A tryptophan closed the target's sequence and marked one edge of a largely helical site, where hydrophobic side chains lay among charged ones. The target was the TFIIS N-terminal domain of probable mediator of RNA polymerase II transcription subunit 26a from Arabidopsis thaliana, and the binder was a nanobody. All structures and binding outcomes here were computed, and none came from an assay.

Target sequence: DEVMRIRDILSNKDDEKDSVLLESLRKLESMSMSVDILKDTEIGKAVNGLRRHSSDKISKLAKTLFAEWKRLVDQW

Starting nanobody: QVQLVESGGGMVQPGGSLRLSCAASGFLVFAYGMSWVRRAPGKGPEWVSVIEGLSGETSYADSVEGRFTISRDNAKNTLYLQMNSLKPEDTALYYCARDRSPSSPGELGYWGQGTQVTVSS

Modelled complex:
Amino acid sequence: DEVMRIRDILSNKDDEKDSVLLESLRKLESMSMSVDILKDTEIGKAVNGLRRHSSDKISKLAKTLFAEWKRLVDQW
Amino acid sequence: QVQLVESGGGMVQPGGSLRLSCAASGFLVFAYGMSWVRRAPGKGPEWVSVIEGLSGETSYADSVEGRFTISRDNAKNTLYLQMNSLKPEDTALYYCARDRSPSSPGELGYWGQGTQVTVSS
């Protein structure tokens, strides 16, 4: 539910303020993520779209989260 | 064990549409790059489309871009190919394929038996 809400925010990245995107990514960072949540929500797709964001803070955090989740899925 | 079963092929007129399905078992489609590959009569395999695992990024061969859409339903563990504006040159046996491992993008290791698509007047 919260993950899906954040997914929708990040998927609308072109219309959202950088501060909102960054806050959303930090919320994801604090969450206990699971393969089931990643599978059911596709939040990985939304975060992937931010890995090439022009803001260095946003792109770096997106890359970190994506790499962490990739390891989780690969080891599952 | 890894299993891929394609379905949804058939005969359609030019300009028609079909949706192919690929039911997967033995692994999560979400975790791997998944591709559609086709083989026309007398020709070698031609890559059609791919959807990446976690990233969900999609790519298409130039010949099908704008007409075909790859997708997946993670709850049903099923891969799809929506084919619109079909042309006679799309006639082929369509295969669902999985990357050999999550770290081997584009290196196809598992294949289904294929489903026939025939586009003819």
């Amino acid at each position: 539910d919260e993950v899906m809400r954040i997914r929708d925010i990040l998927s609308n990245k072109d219309d959202e303020k950088d501060s909102v995107l960054l806050e959303s990514l930090r919320k994801l960072e604090s969450m206990s993520m699971s393969v089931d949540i990643l599978k059911d929500t596709e939040i990985g797709k939304a975060v992937n779209g931010l890995r090439r964001h022009s803001s260095d803070k946003i792109s770096k955090l997106a890359k970190t989260l994506f790499a962490e989740w990739k390891r989780l899925v690969d080891q599952w | 064990q890894v299993q891929l079963v394609e379905s949804g092929g058939g005969m359609v007129q030019p300009g028609g549409s079909l949706r192919l399905s690929c039911a997967a078992s033995g692994f999560l489609v979400f975790a791997y790059g998944m591709s559609w590959v086709r083989r026309a009569p007398g020709k070698g395999p031609e890559w059609v489309s791919v959807i990446e695992g976690l990233s969900g990024e999609t790519s298409y061969a130039d010949s099908v871009e704008g007409r075909f859409t790859i997708s997946r339903d993670n709850a049903k563990n099923t891969l799809y190919l929506q084919m619109n504006s079909l042309k006679p040159e799309d006639t082929a046996l369509y295969y669902c394929a999985r990357d050999r491992s999550p770290s081997s993008p584009g290196e196809l290791g598992y294949w289904g038996q294929g489903t026939q698509v025939t586009v003819s007047s």

Residues were numbered sequentially along each chain, without an antibody scheme. Each variant was made from, and compared with, the best design so far, called the parent sequence.

The first variant exchanged two CDR1 side chains through L28→F and F30→L. L28 had rested against target K39 and W76, and F30 against target L38, K39 and V73. The exchange was predicted to weaken binding greatly. Both positions kept their partners and F28 also reached target V35, although binder E57 stopped packing against target N48. These small shifts did not readily explain so large a loss.

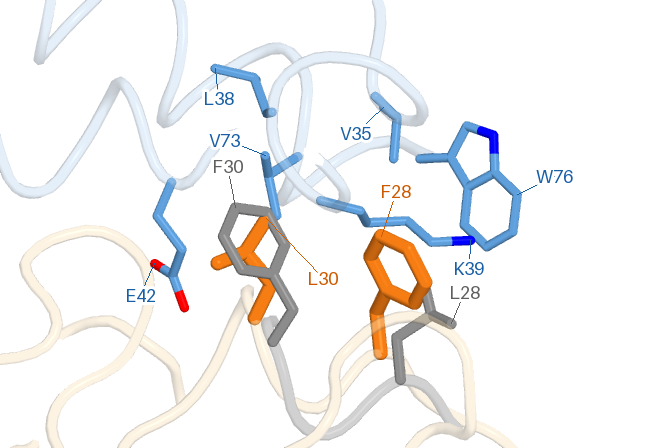
L28→F and F30→L near target V35, L38, K39, V73 and W76, with old side chains gray, new ones orange and target residues blue. Dashes in these pictures mark polar contacts in a single prediction; a bond that most other predictions lack is treated as absent in the text.

F30→Y alone added a hydroxyl to the ring lying against target L38, K39 and V73. It was predicted to be very harmful. No reliable binding pose emerged, perhaps because this largely nonpolar patch accommodated the hydroxyl poorly.

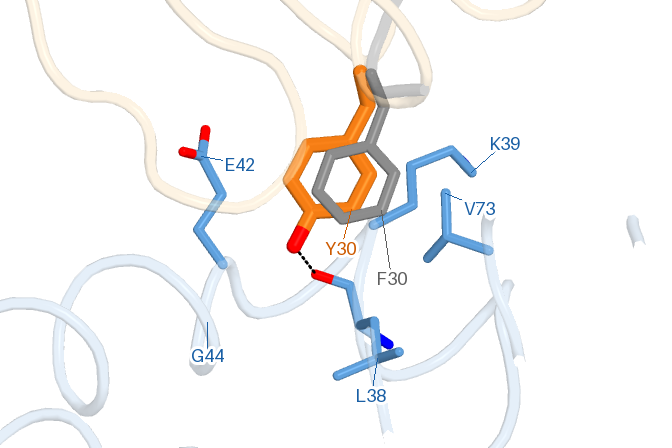
F30→Y beside target L38, K39, E42, G44 and V73.

F30→W enlarged the same ring, while E57→Q neutralized a CDR2 residue that had hydrogen-bonded to target N48 and formed a salt bridge with target R52. Together they were predicted to diminish binding sharply, and the nanobody could not be placed with confidence. Crowding by the indole or loss of the charge pair could have been responsible.

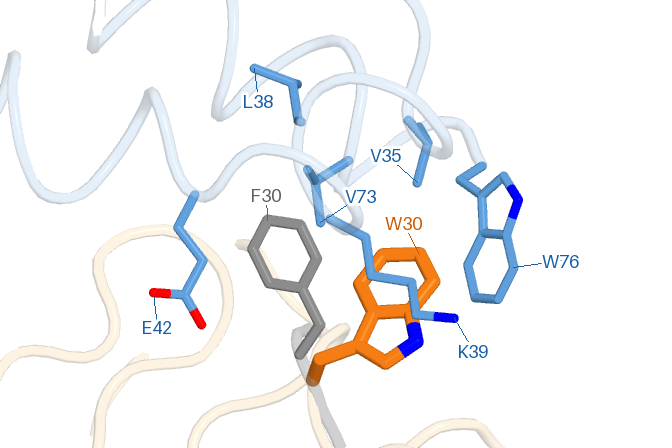
F30→W with target V35, L38, K39, V73 and W76.

Another variant combined F30→Q, at the patch around target L38, with E57→D, which shortened the side chain reaching target N48 and R52. This pair was predicted to be severely harmful. The pose was uncertain, but glutamine probably replaced the ring poorly, and aspartate may have kept the charge without the necessary reach.

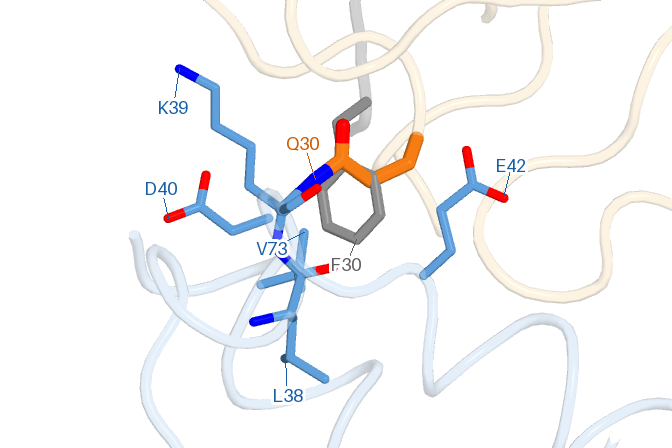
F30→Q near target L38, K39, D40, E42 and V73.

F30→Q was then paired with L54→E in CDR2, where the leucine had nestled among target G44, F66, W69 and K70. The mutations were predicted to weaken binding drastically. No dependable complex was modelled, plausibly because both hydrophobic side chains had become polar ones, which are costly to remove from water.

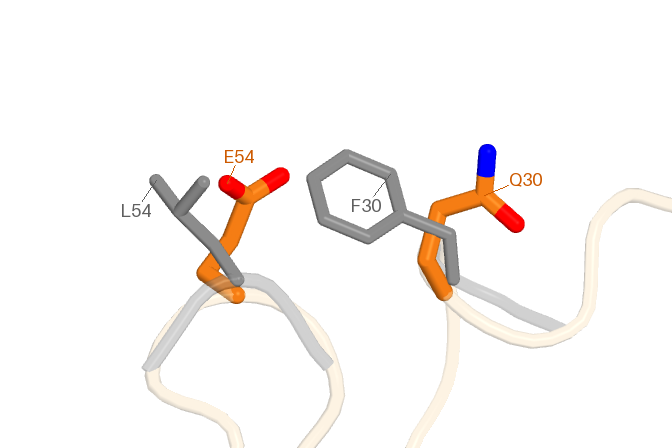
L54→E and F30→Q, with the old binder laid onto the new pose.

L28→S trimmed the leucine touching target K39 and W76, and P102→S replaced a CDR3 proline lying against target D74. This variant was predicted to strengthen binding and became the parent sequence. S28 kept only the W76 contact, and binder A31 now met that tryptophan too. S102 hydrogen-bonded to target D74 and, through its backbone, to target K70. A smaller residue may have let CDR1 settle closer, while serine may have suited the charged surface facing CDR3, but their contributions were not separated.

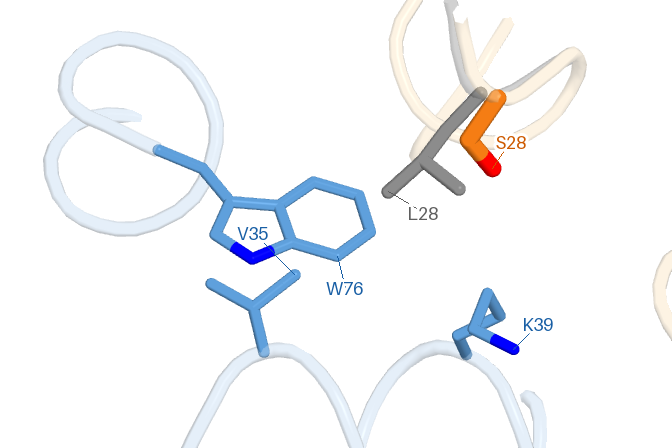
L28→S beside target V35, K39 and W76.

Next, A31→Y and L54→F introduced aromatic rings where alanine had touched target W76 and leucine had touched target G44, F66, W69 and K70. The combination was predicted to diminish binding greatly. It yielded no trustworthy pose, suggesting that at least one position lacked room for a ring.

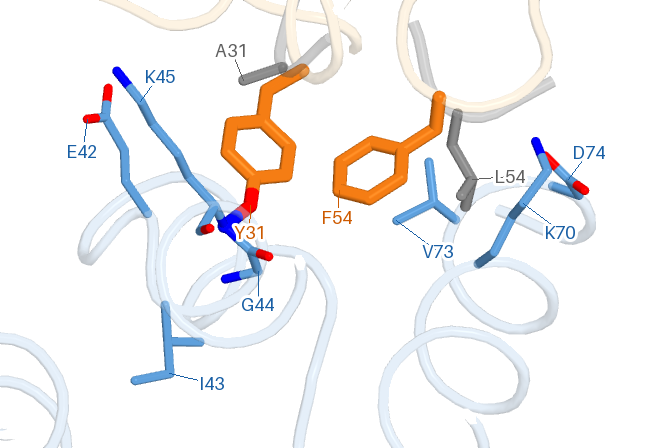
A31→Y and L54→F, with the old binder laid onto the new pose, near target E42, G44, K45, K70, V73 and D74.

S28→L restored the leucine beside target W76, and S103→Q lengthened a CDR3 residue that had only grazed target K70 and D74. The variant was predicted to be harmful. L28 regained target K39, Q103 hydrogen-bonded to target D74, and F30 picked up target V73, but A31 lost target W76. The added contacts evidently did not compensate, possibly because the close fit against the tryptophan mattered more.

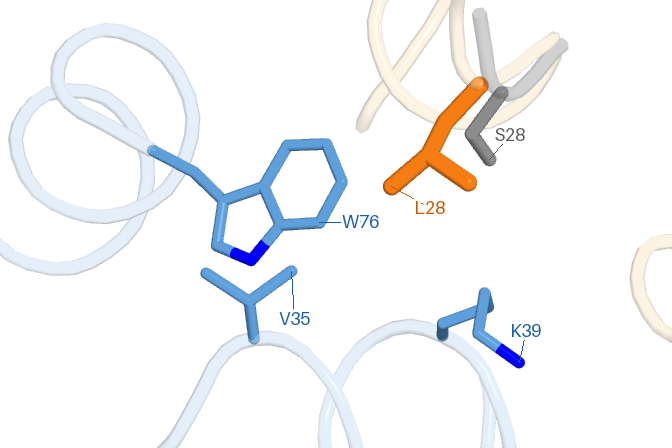
S28→L with target V35, K39 and W76.

G56→A and T58→I altered CDR2 residues that had made no lasting contact with the target. They were predicted to boost binding, and both entered the parent sequence. A56 now leaned on target K45, whereas I58 still had no steady partner. The added methyl group offered the simplest explanation, although an indirect effect of isoleucine remained possible.

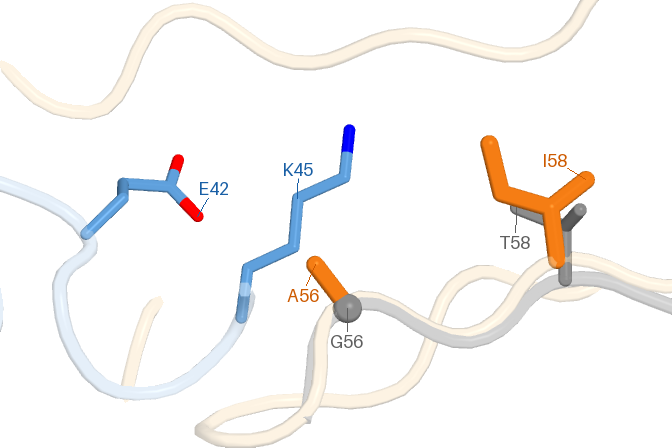
G56→A and T58→I near target E42 and K45.

G109→A added a methyl group at a CDR3 position with no stable hold on the target. It was predicted to be harmless but of no clear benefit, and was not kept. The alanine found no partner either, which probably explained the indifference.

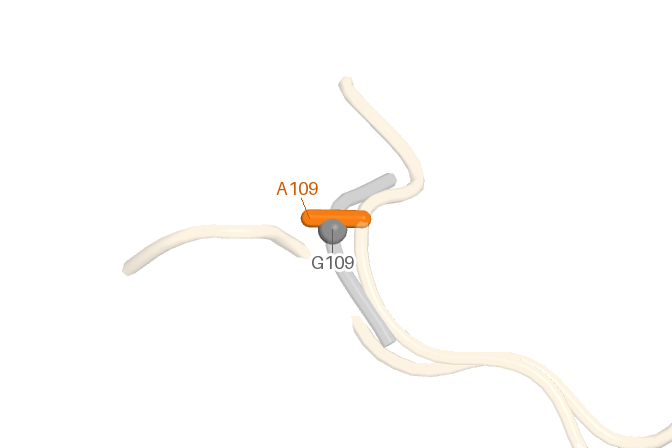
G109→A, with no target residue close enough to be drawn.

S102→V and S103→N replaced the serine hydrogen-bonded to target K70 and D74 and the neighbor that brushed them. Binding was predicted to stay about the same, so the parent sequence stood. V102 packed against D74 without the hydrogen bonds, and N103 scarcely reached it. Packing may have made up for the lost polar contacts.

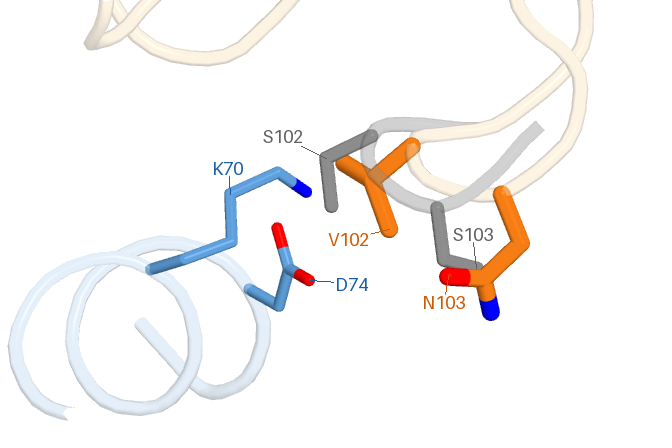
S102→V and S103→N beside target K70 and D74.

L54→P removed the leucine seated among target G44, F66, W69 and K70, while S102→I replaced the serine bonded to target K70 and D74. The pair was predicted to be highly harmful. P54 lost the leucine's partners and touched target V73 instead, which F30 also gained, and I102 rested on target D74. Since the similar valine had been tolerated at 102, proline was the likelier cause, perhaps by vacating the aromatic patch or distorting CDR2.

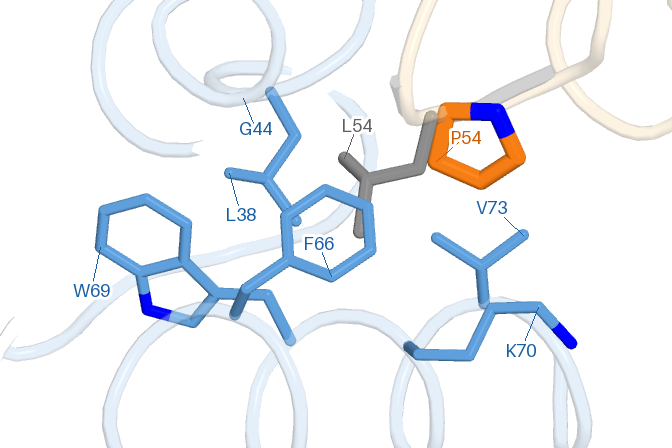
L54→P among target L38, G44, F66, W69, K70 and V73.

F30→Y was tried again in the current parent sequence, where the ring touched target L38 and K39. The mutation was predicted to weaken binding greatly. Tyrosine kept those contacts and hydrogen-bonded to the backbone of L38, but binder A31 lost target W76. Accommodating the hydroxyl may have displaced CDR1, at a cost the new bond could not repay.

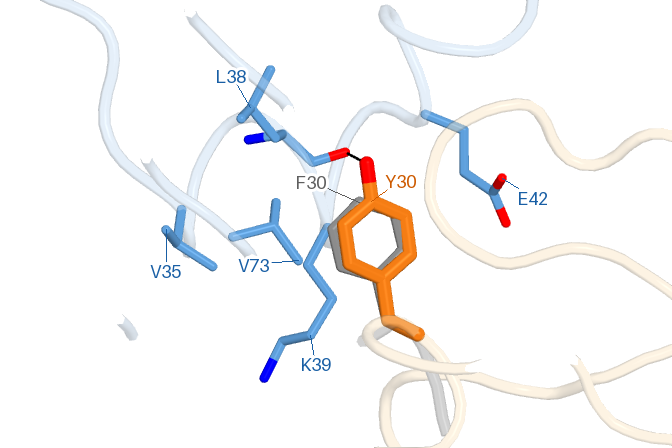
F30→Y near target V35, L38, K39, E42 and V73.

A56→G removed the methyl group touching target K45, and S102→V replaced the hydrogen-bonding partner of target K70 and D74. Together they were predicted to diminish binding. G56 hardly reached K45, and V102 simply lay against D74. Because valine had appeared in a neutral variant, the result pointed toward A56 as useful, without isolating it.

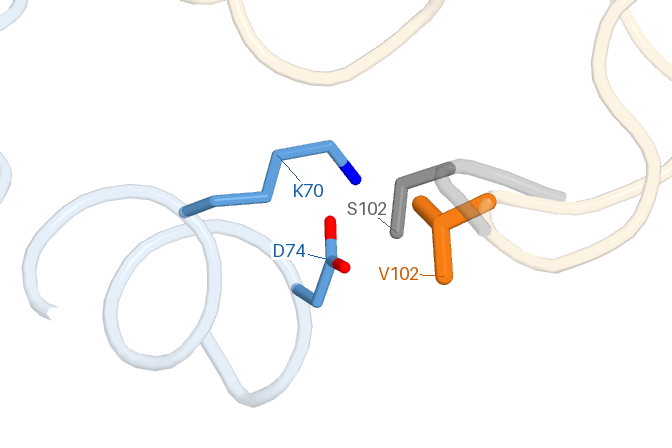
S102→V with target K70 and D74.

S102→K put a long, positively charged side chain in place of the serine bonded to target K70 and D74. It was predicted to be slightly helpful and was kept. K102 preserved the backbone hydrogen bond to K70, packed against D74, and hydrogen-bonded to the backbone of target V73, D74 and W76. Its length probably let the amino group reach carbonyls left exposed at the end of the helix, a favorable setting for positive charge.

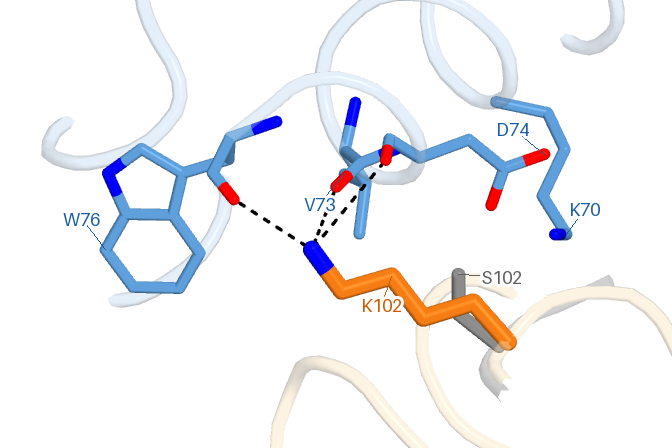
S102→K beside target K70, V73, D74 and W76.

The best design overall carried L28→S, G56→A, T58→I and P102→K. It was predicted to bind far better than the starting nanobody, and its interface was modelled with confidence.

Final nanobody: QVQLVESGGGMVQPGGSLRLSCAASGFSVFAYGMSWVRRAPGKGPEWVSVIEGLSAEISYADSVEGRFTISRDNAKNTLYLQMNSLKPEDTALYYCARDRSKSSPGELGYWGQGTQVTVSS

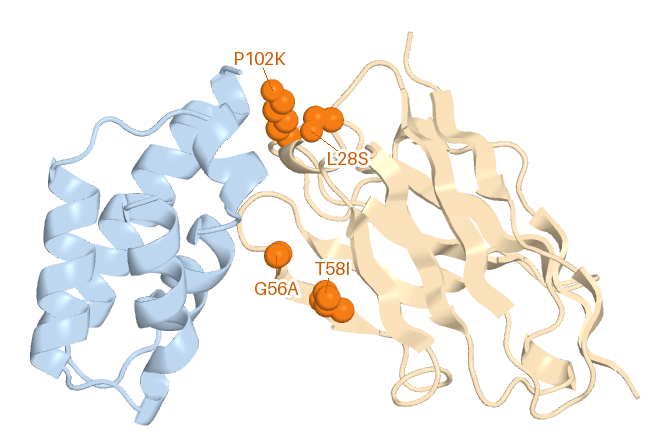
The whole final complex, with the target pale blue, the binder pale orange and side chains that differ from the start as orange spheres.

For this target, the predictions favored a closely fitted hydrophobic center: binder F30 against target L38 and K39, and binder L54 among target G44, F66, W69 and K70. Around it they favored small binder residues, with S28 and A31 against target W76 and A56 against target K45. Binder position 102 was more permissive, with a slight preference for lysine over serine beside target D74.

The favored design also retained a polar rim. Binder S55 touched target N48 and F66, binder E57 engaged target N48 and R52, framework R72 formed a salt bridge with target E42, and framework N74 hydrogen-bonded to target E42 and the backbone of K39. None of these was varied alone.

Above all, the predictions argued against replacing F30, even with tyrosine. They also disfavored variants with a charge, an aromatic ring or proline at 54, greater bulk at 28 or 31, or a neutral or shorter residue at 57, although those mutations always came with others.